Reshaping a minibinder against the bacterial protein CcmA

A phenylalanine in a loop is the only aromatic residue at this site on CcmA, a bacterial cell shape determination protein. Beyond it run short strands in which greasy side chains largely alternate with polar ones.

The target sequence: MFSKSSKSQRPVSPASATGAKKTPFSLIGGDVSITGDLSASVDLHIDGRIEGDITCAALVQGPDSHIMGHVIASSARLAGLVDGSITAEELTVESSARITGDVTYRRISIEPGSRIDGRLTHRDGEETPAAELKLITSDGAA

The starting binder, 64 residues long: SSSRARYKIIIVATLEEFERKREEYGLDDVEEVGDALVAKSPNIVLIYPKGPGSIAKALAEAAR

The two are predicted to dock like this:
Amino acid sequence: MFSKSSKSQRPVSPASATGAKKTPFSLIGGDVSITGDLSASVDLHIDGRIEGDITCAALVQGPDSHIMGHVIASSARLAGLVDGSITAEELTVESSARITGDVTYRRISIEPGSRIDGRLTHRDGEETPAAELKLITSDGAA
Amino acid sequence: SSSRARYKIIIVATLEEFERKREEYGLDDVEEVGDALVAKSPNIVLIYPKGPGSIAKALAEAAR
């Protein structure tokens, strides 16, 4: 009937980029406090308080979240408080983030306004047999 | 073997991974909490969220 004209407005199409971003994730809401270690093979969005170690593939931390412990992730986007250490391959530190502790990364993006009080250690990219890592760039010629 | 008996919370992405971990840790009963499957022992909580979204209820059950 309506869509008979086929101009159907399945409206929301823009969010259709959602297909590219609709990875599974689990939300740990702001009213949650956890004492213990988290290990996840899903993406985690954390708005609550975590006291313990976190290991996951992708972490998104909200601005009101507090994490105390060691974070190991392949990708981390941090916007809240982190006390402890962070090891991530790709790390984005958003402007509201406050990090105290050591940070180890391969790639880091730090937004203006963020604060990191601790040691930042860059690790080279993929650590193949030493010789090959540098080939990541078009430097290969040299 | 550390000096404390902390919770270990394991969140997996697939049912296959859930079953594999459940067997690895010998977790018998599976409960459905909210939109997640949960299996637990005194110090281990295994969670399979069936879709995106909050797992606060599953975590609260684990914190009993």
């Amino acid at each position: 009937m309506f869509s008979k004209s086929s101009k159907s407005q399945r409206p929301v199409s823009p969010a259709s980029a959602t297909g590219a971003k609709k990875t599974p994730f689990s939300l740990i809401g702001g009213d949650v406090s956890i004492t213990g270690d988290l290990s996840a093979s899903v993406d985690l969005h954390i708005d609550g308080r975590i006291e313990g170690d976190i290991t996951c593939a992708a972490l998104v931390q909200g601005p009101d979240s507090h994490i105390m412990g060691h974070v190991i992730a392949s990708s981390a986007r941090l916007a809240g408080l982190v006390d402890g250490s962070i090891t991530a391959e790709e790390l984005t530190v958003e402007s509201s983030a406050r990090i105290t502790g050591d940070v180890t990364y391969r790639r880091i993006s730090i937004e203006p306004g963020s604060r990191i009080d601790g040691r930042l250690t860059h690790r080279d990219g993929e650590e193949t047999p030493a010789a090959e890592l540098k080939l990541i760039t078009s430097d290969g010629a040299a | 073997s550390s000096s404390r008996a902390r919770y270990k919370i394991i969140i997996v992405a697939t049912l296959e991974e859930f079953e594999r971990k459940r067997e690895e840790y010998g977790l018998d009963d599976v409960e459905e909490v909210g939109d997640a499957l949960v299996a637990k022992s005194p110090n281990i909580v295994l969670i399979y969220p069936k879709g995106p979204g909050s797992i606060a209820k599953a975590l609260a059950e684990a914190a009993r």

All structures and binding outcomes here are computed predictions, not measurements.

At the start, the binder's first strand pairs its backbone with the target's Asp37, Ser39 and Ser41. A binder loop pairs with the target's Phe25 and Leu27, then leads into a second helix lying over the target's Ile28 and Ile34. Each design below changes the best design so far and is compared with it.

Q: What does R6W do, just before the binder's first strand?

A: It brings a predicted gain, and is kept. Arg6 forms a salt bridge with the target's Asp37. Trp6 hydrogen bonds to that residue instead and also lies across the target's Thr35, Gly36, Glu51 and Gly52. Glycines leave backbone exposed, which probably suits a broad, flat ring.

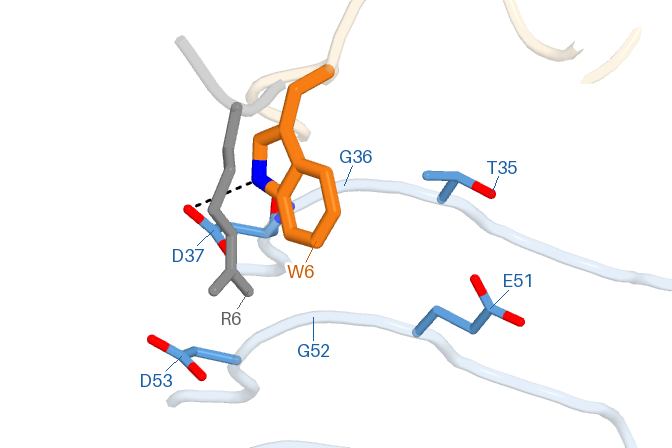
R6W beside the target's Thr35, Gly36, Asp37, Glu51 and Gly52, with the old side chain gray, the new one orange and target residues blue. Here and below, any dashes link polar atoms that lie close in one sampled model; the description keeps to bonds found in a majority of the models.

Q: How about I9F+I11A in the first strand, plus P52Q in the loop?

A: The modelled interaction gets weaker. The binder's Phe9 keeps the contacts of Ile9, and Gln52 sits more firmly against the target's Phe25 than Pro52 does. But Ala11 no longer reaches the target's Val42, and the binder's Gly53 loses its backbone bond to Phe25, while Ser54 gains a bond to the target's Leu27. The blame cannot be assigned to one change.

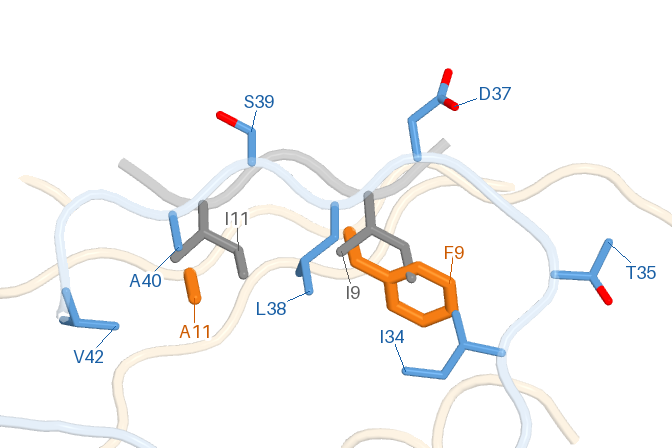
I9F and I11A with the target's Ile34, Leu38, Ala40 and Val42.

Q: What comes of A56S, at the start of the second helix?

A: It is predicted to be helpful and joins the best design so far. Ala56 only grazes the target's Val32, whereas Ser56 hydrogen bonds to the backbone of the target's Gly29. A hydroxyl seems to supply a polar partner while taking little extra room.

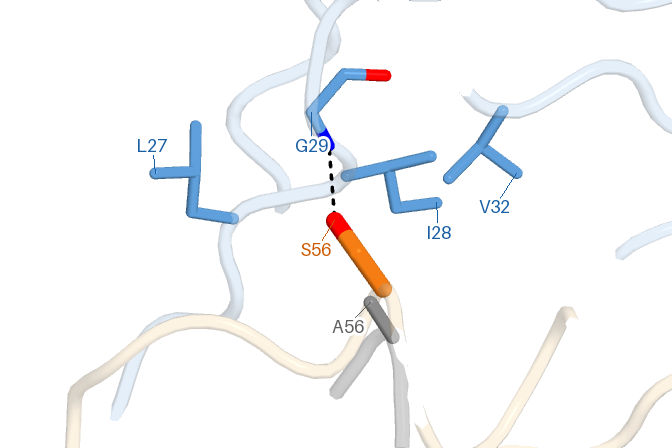
A56S near the target's Ile28, Gly29 and Val32.

Q: What happens with I55Y, next door in the loop?

A: The result is a large predicted loss. Ile55 rests against the target's Ser26 and Ile28 and pairs with the backbone of Leu27. Tyr55 instead meets the target's Leu27, Val42 and Leu44 and bonds to the backbone of Asp43 and His45. The binder's Gly53 loses its backbone pairing too, suggesting that the ring fits only by displacing the loop.

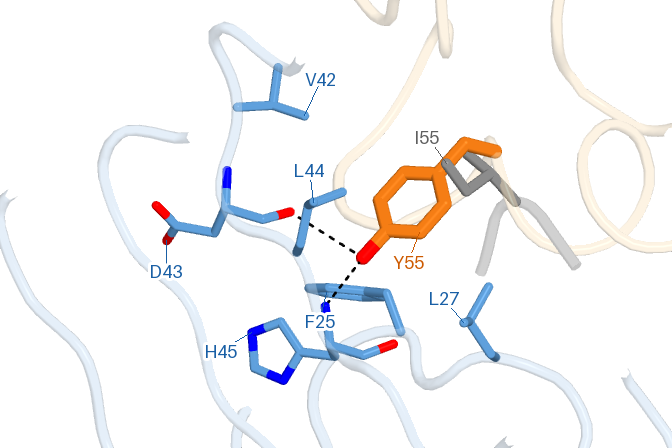
I55Y with the target's Leu27 and Val42 through His45, the old binder laid onto the new pose.

Q: And A5Q+P52Y+L59F, spread over two loops and the second helix?

A: The modelled interaction gets much weaker. The binder's position 5 still just brushes the target's Thr35, and Tyr52 trades a faint touch on Phe25 for the target's Thr23 and Pro24. Phe59 keeps the target's Val32 and Ile34 but loses Ile28, which Leu59 covers. That gap may matter, though no design tests it alone.

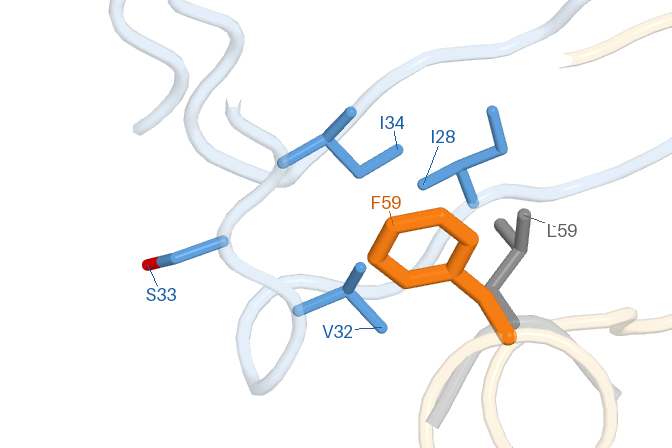
L59F with the target's Ile28, Val32 and Ile34.

Q: What does K8M do in the first strand?

A: It is predicted to weaken binding greatly, and the binder cannot be placed reliably. Lys8 hardly meets the target's Asp37, so contacts do not explain this. Its charge or a role in the binder's own fold might.

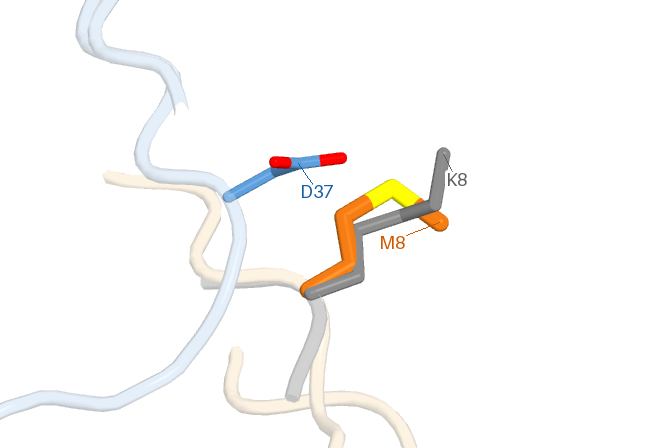
K8M near the target's Asp37, the variant laid onto the earlier design's pose.

Q: How does I11Y+I55A+L59K fare, across strand, loop and helix?

A: It gives a large predicted loss, with no trustworthy binding arrangement. The binder's Ile11 normally covers the target's Leu38, Ala40 and Val42, while Ile55 and Leu59 share the target's Ile28. Enlarging one, shrinking another and charging the third plausibly disrupts this greasy surface, but the effects cannot be separated.

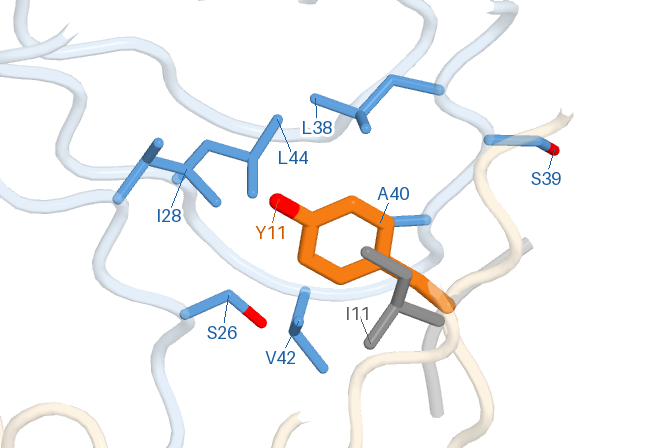
I11Y with the target's Leu38, Ala40, Val42 and Leu44.

Q: What about A5V in the opening loop, with E17K+S56N in the two helices?

A: The combination is predicted to be very harmful, and the binder's position becomes uncertain. Beforehand, Ala5 and Glu17 only skim the target's Thr35 and Ser41, while Ser56 bonds to the target's Gly29. The larger Asn56 may not fit there, but the charge reversal could equally be responsible.

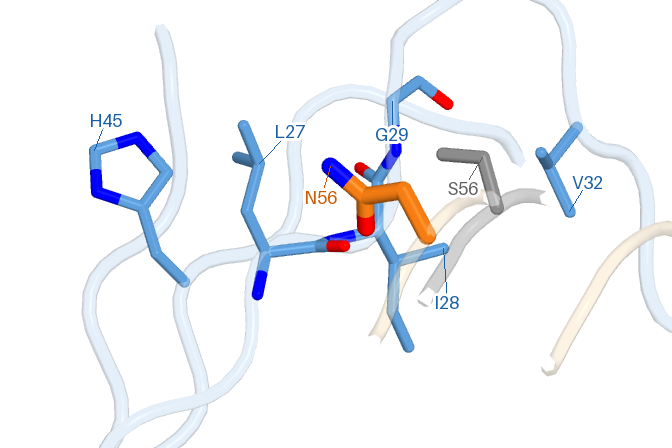
S56N near the target's Ile28, Gly29 and Val32, the variant laid onto the earlier design's pose.

Q: Does A13E matter, just after the first strand?

A: It is predicted to be harmless, but brings no gain and is not kept. Ala13 touches the target's Ser41; Glu13 makes a backbone hydrogen bond there and reaches the target's Val42. Those contacts may merely offset the cost of bringing a charge alongside.

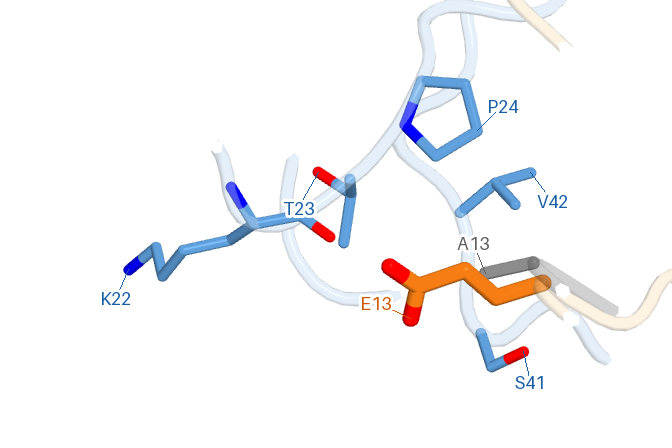
A13E near the target's Ser41 and Val42.

Q: What is the effect of I55M in the loop?

A: It is predicted to weaken binding. Met55 retains the target's Ser26 and the backbone bond to Leu27, but loses Ile28. Being greasy is apparently not enough, and isoleucine's compact, branched shape seems to matter.

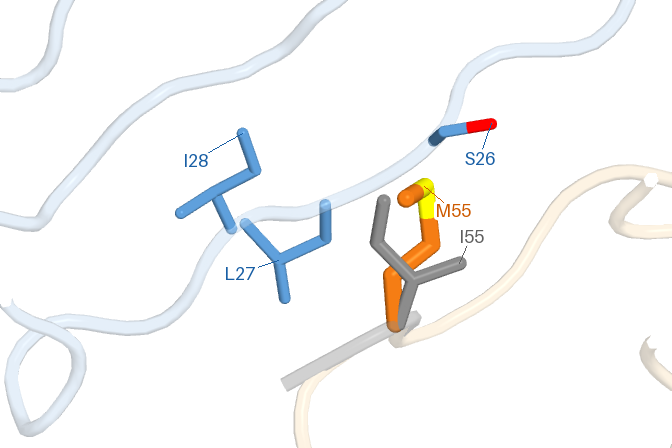
I55M with the target's Ser26, Leu27 and Ile28.

Q: And G53T, in the same loop?

A: This is a predicted loss. Thr53 keeps the backbone bonds that Gly53 makes to the target's Phe25 and Leu27, so contacts offer no explanation. Glycine may allow a backbone shape that threonine finds awkward.

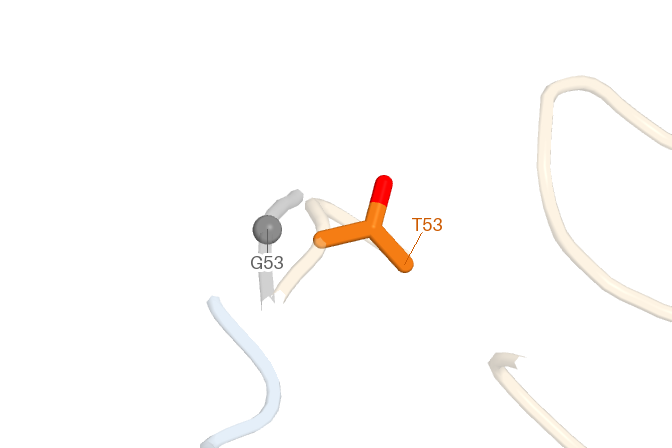
G53T, with no target residue close enough to be drawn.

Q: What follows from I11W in the first strand?

A: The modelled interaction gets far weaker, with no dependable placement. Ile11 fits against the target's Leu38, Ala40 and Val42 while its backbone pairs with Ser39 and Ser41. Tryptophan is probably too bulky to allow both.

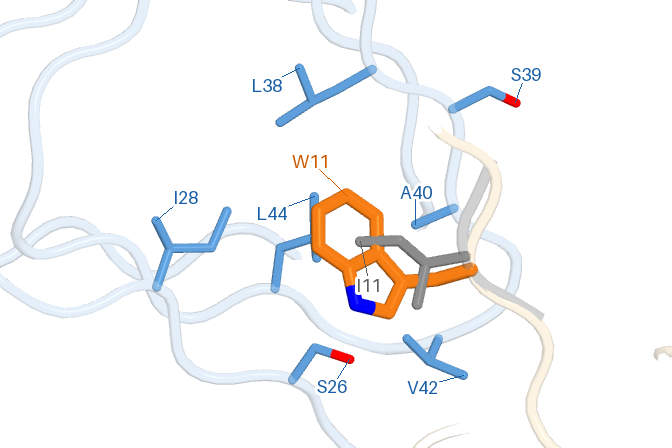
I11W with the target's Leu38, Ala40, Val42 and Leu44.

Q: How does A13N+E17L+I55T turn out, in two loops and the first helix?

A: It brings a large predicted loss and no convincing complex. The binder's Ala13 and Glu17 normally sit by the target's Ser41. Threonine keeps the branching of Ile55 but offers less greasy surface for the target's Ile28, making it a suspect, though not an isolated one.

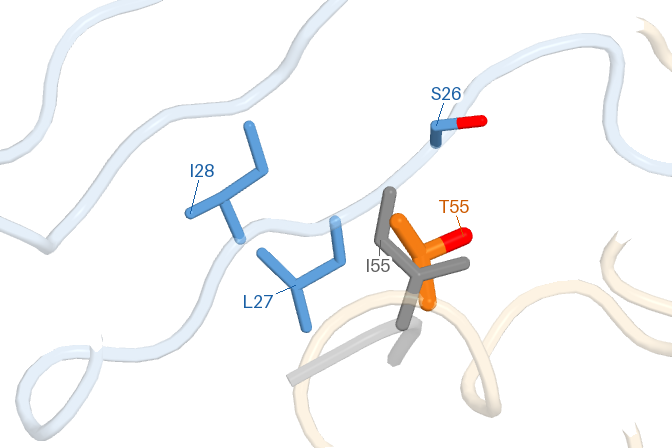
I55T with the target's Ser26, Leu27 and Ile28.

Q: What does P49V do, earlier in the long loop?

A: It is predicted to be harmful. Pro49 grazes the target's Ser26, and Val49 grazes Val42 as well. The binder's Ser54 gains a bond to the target's Leu27, while Ala13 loses touch with the target's Ser41. These small shifts explain little; proline may help hold the loop's shape.

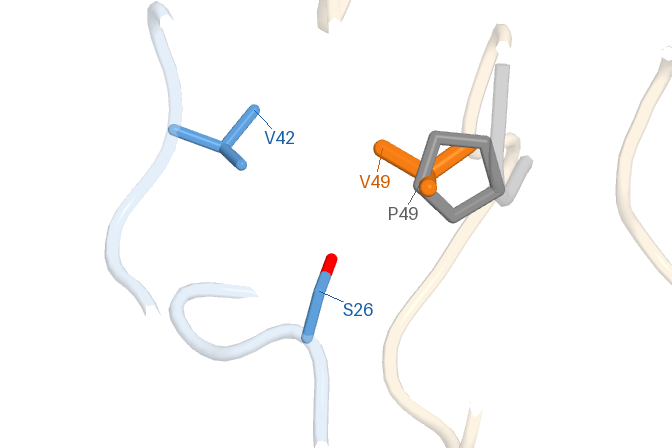
P49V near the target's Ser26 and Val42.

Q: What about I55A by itself?

A: The modelled interaction gets weaker. Ala55 makes only glancing contact with the target's Ser26, Leu27 and Ile28. The loop rearranges: the binder's Pro52 takes up backbone pairing with Leu27, Gly53 loses its bonds, and Ser56 moves against Ile28. Ile55 thus appears to hold the loop in register.

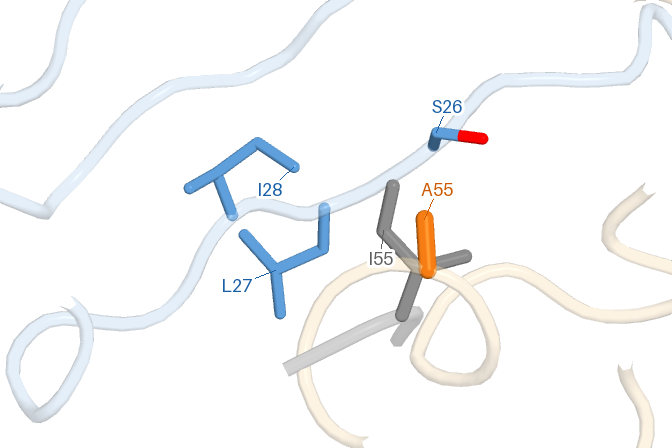
I55A with the target's Ser26, Leu27 and Ile28.

Q: What comes of P52E in the loop, with A60N+A63Q in the second helix?

A: Together they are predicted to strengthen binding, and all are carried forward. Glu52 lies against the target's Pro24, where Pro52 only brushes Phe25. Neither alanine has a steady partner, but Asn60 hydrogen bonds to the target's Asp31, and Gln63 to the backbone of Ser33. The amides likely extend the interface along a polar edge, though the credit belongs to the set.

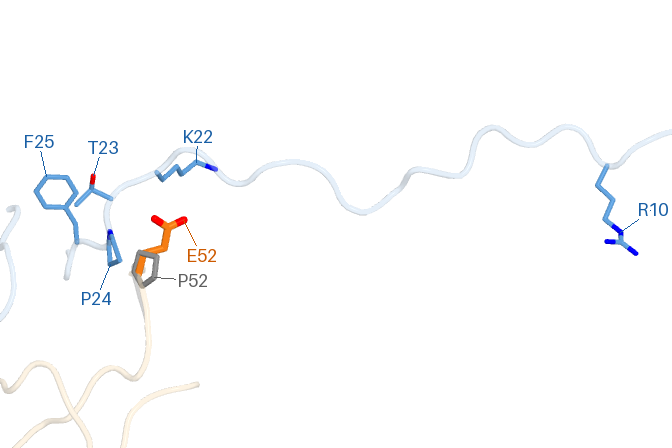
P52E near the target's Lys22, Thr23, Pro24 and Phe25.

Q: How does A5G+V45A+N60R do, in the opening loop, fourth strand and second helix?

A: It is a predicted loss. Arg60 replaces the hydrogen bond to the target's Asp31 with a salt bridge, while Gly5 gives up a faint contact with the target's Thr35. The binder's position 45 has no steady target contact either way, so trimming it might affect the fold. The arginine cannot be judged separately.

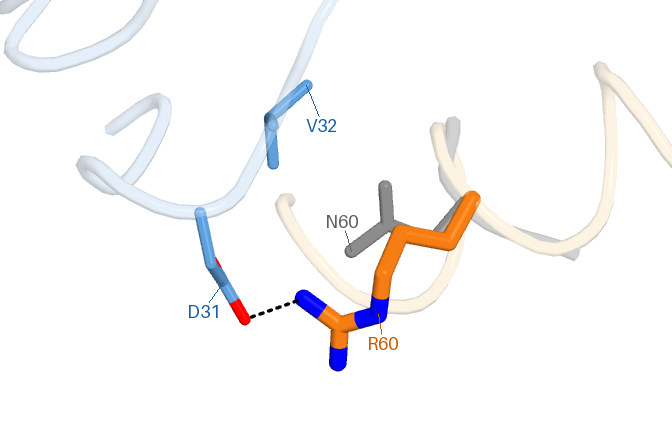
N60R with the target's Asp31 and Val32.

Q: What happens with I11E in the first strand?

A: It is predicted to weaken binding sharply, leaving the placement unresolved. Glutamate would put a charge where Ile11 meets the target's Leu38, Ala40 and Val42, which probably cannot compensate for its lost water.

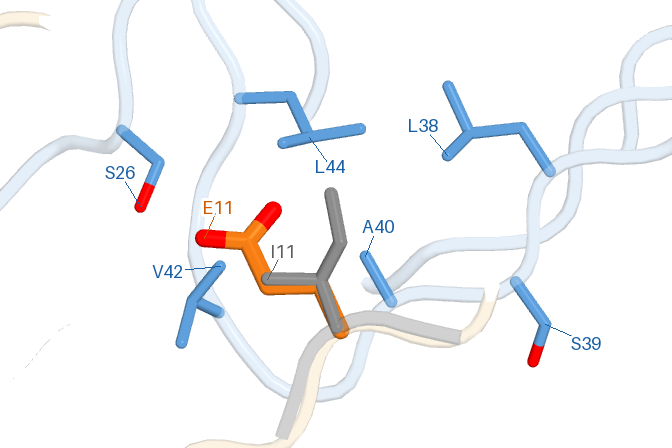
I11E with the target's Leu38, Ala40 and Val42, the variant laid onto the earlier design's pose.

Q: And W6Q, just before that strand?

A: It is predicted to be harmful. Gln6 only skims the target's Gly36 and Asp37, losing the broad coverage and hydrogen bond of Trp6. The binder's Tyr7 also loses a backbone bond to the target's Thr35. As with arginine, a flexible chain seems a poorer match here than the ring.

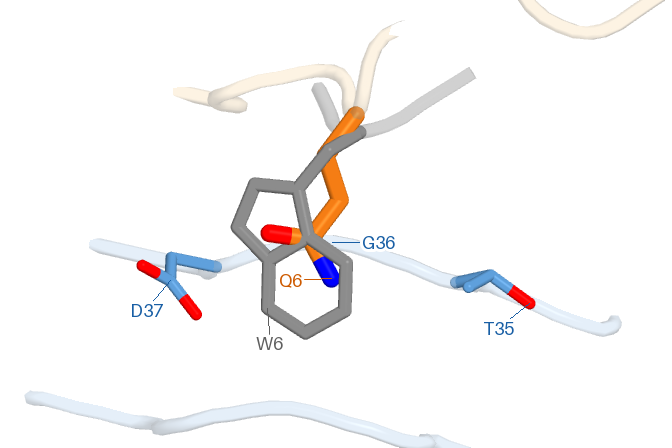
W6Q with the target's Thr35, Gly36 and Asp37, the old binder laid onto the new pose.

The best design overall carries R6W+P52E+A56S+A60N+A63Q. It shows a large predicted gain over the start, with a confidently modelled interface.

Its sequence: SSSRAWYKIIIVATLEEFERKREEYGLDDVEEVGDALVAKSPNIVLIYPKGEGSISKALNEAQR

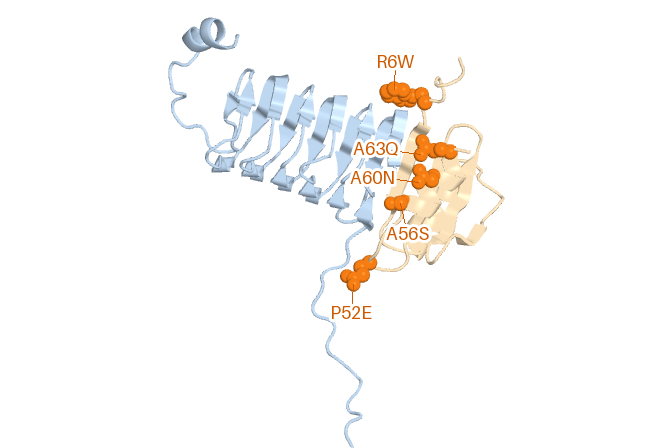
The whole final complex, with the target pale blue, the binder pale orange and side chains that differ from the start as orange spheres.

So what does CcmA want? The predictions favor backbone pairing along two stretches: binder positions 7, 9 and 11 with the target's Thr35 through Ser41, and Gly53 and Ile55 with the target's Phe25 and Leu27. Between them, they favor medium-sized, branched greasy side chains. The evidence is clearest for the binder's Ile11, over the target's Leu38, Ala40 and Val42, and Ile55, against the target's Ile28. The binder's Ile9 and Leu59 complete that surface, but are changed only in combinations.

Around the edges, the predictions favor tryptophan at binder position 6 and serine at 56, plus Glu52, Asn60 and Gln63 as a group. They argue against bulk or charge at 11, against tyrosine, methionine or alanine at 55, and for leaving the binder's Lys8, Pro49 and Gly53 alone, even though those residues offer the target little side-chain contact.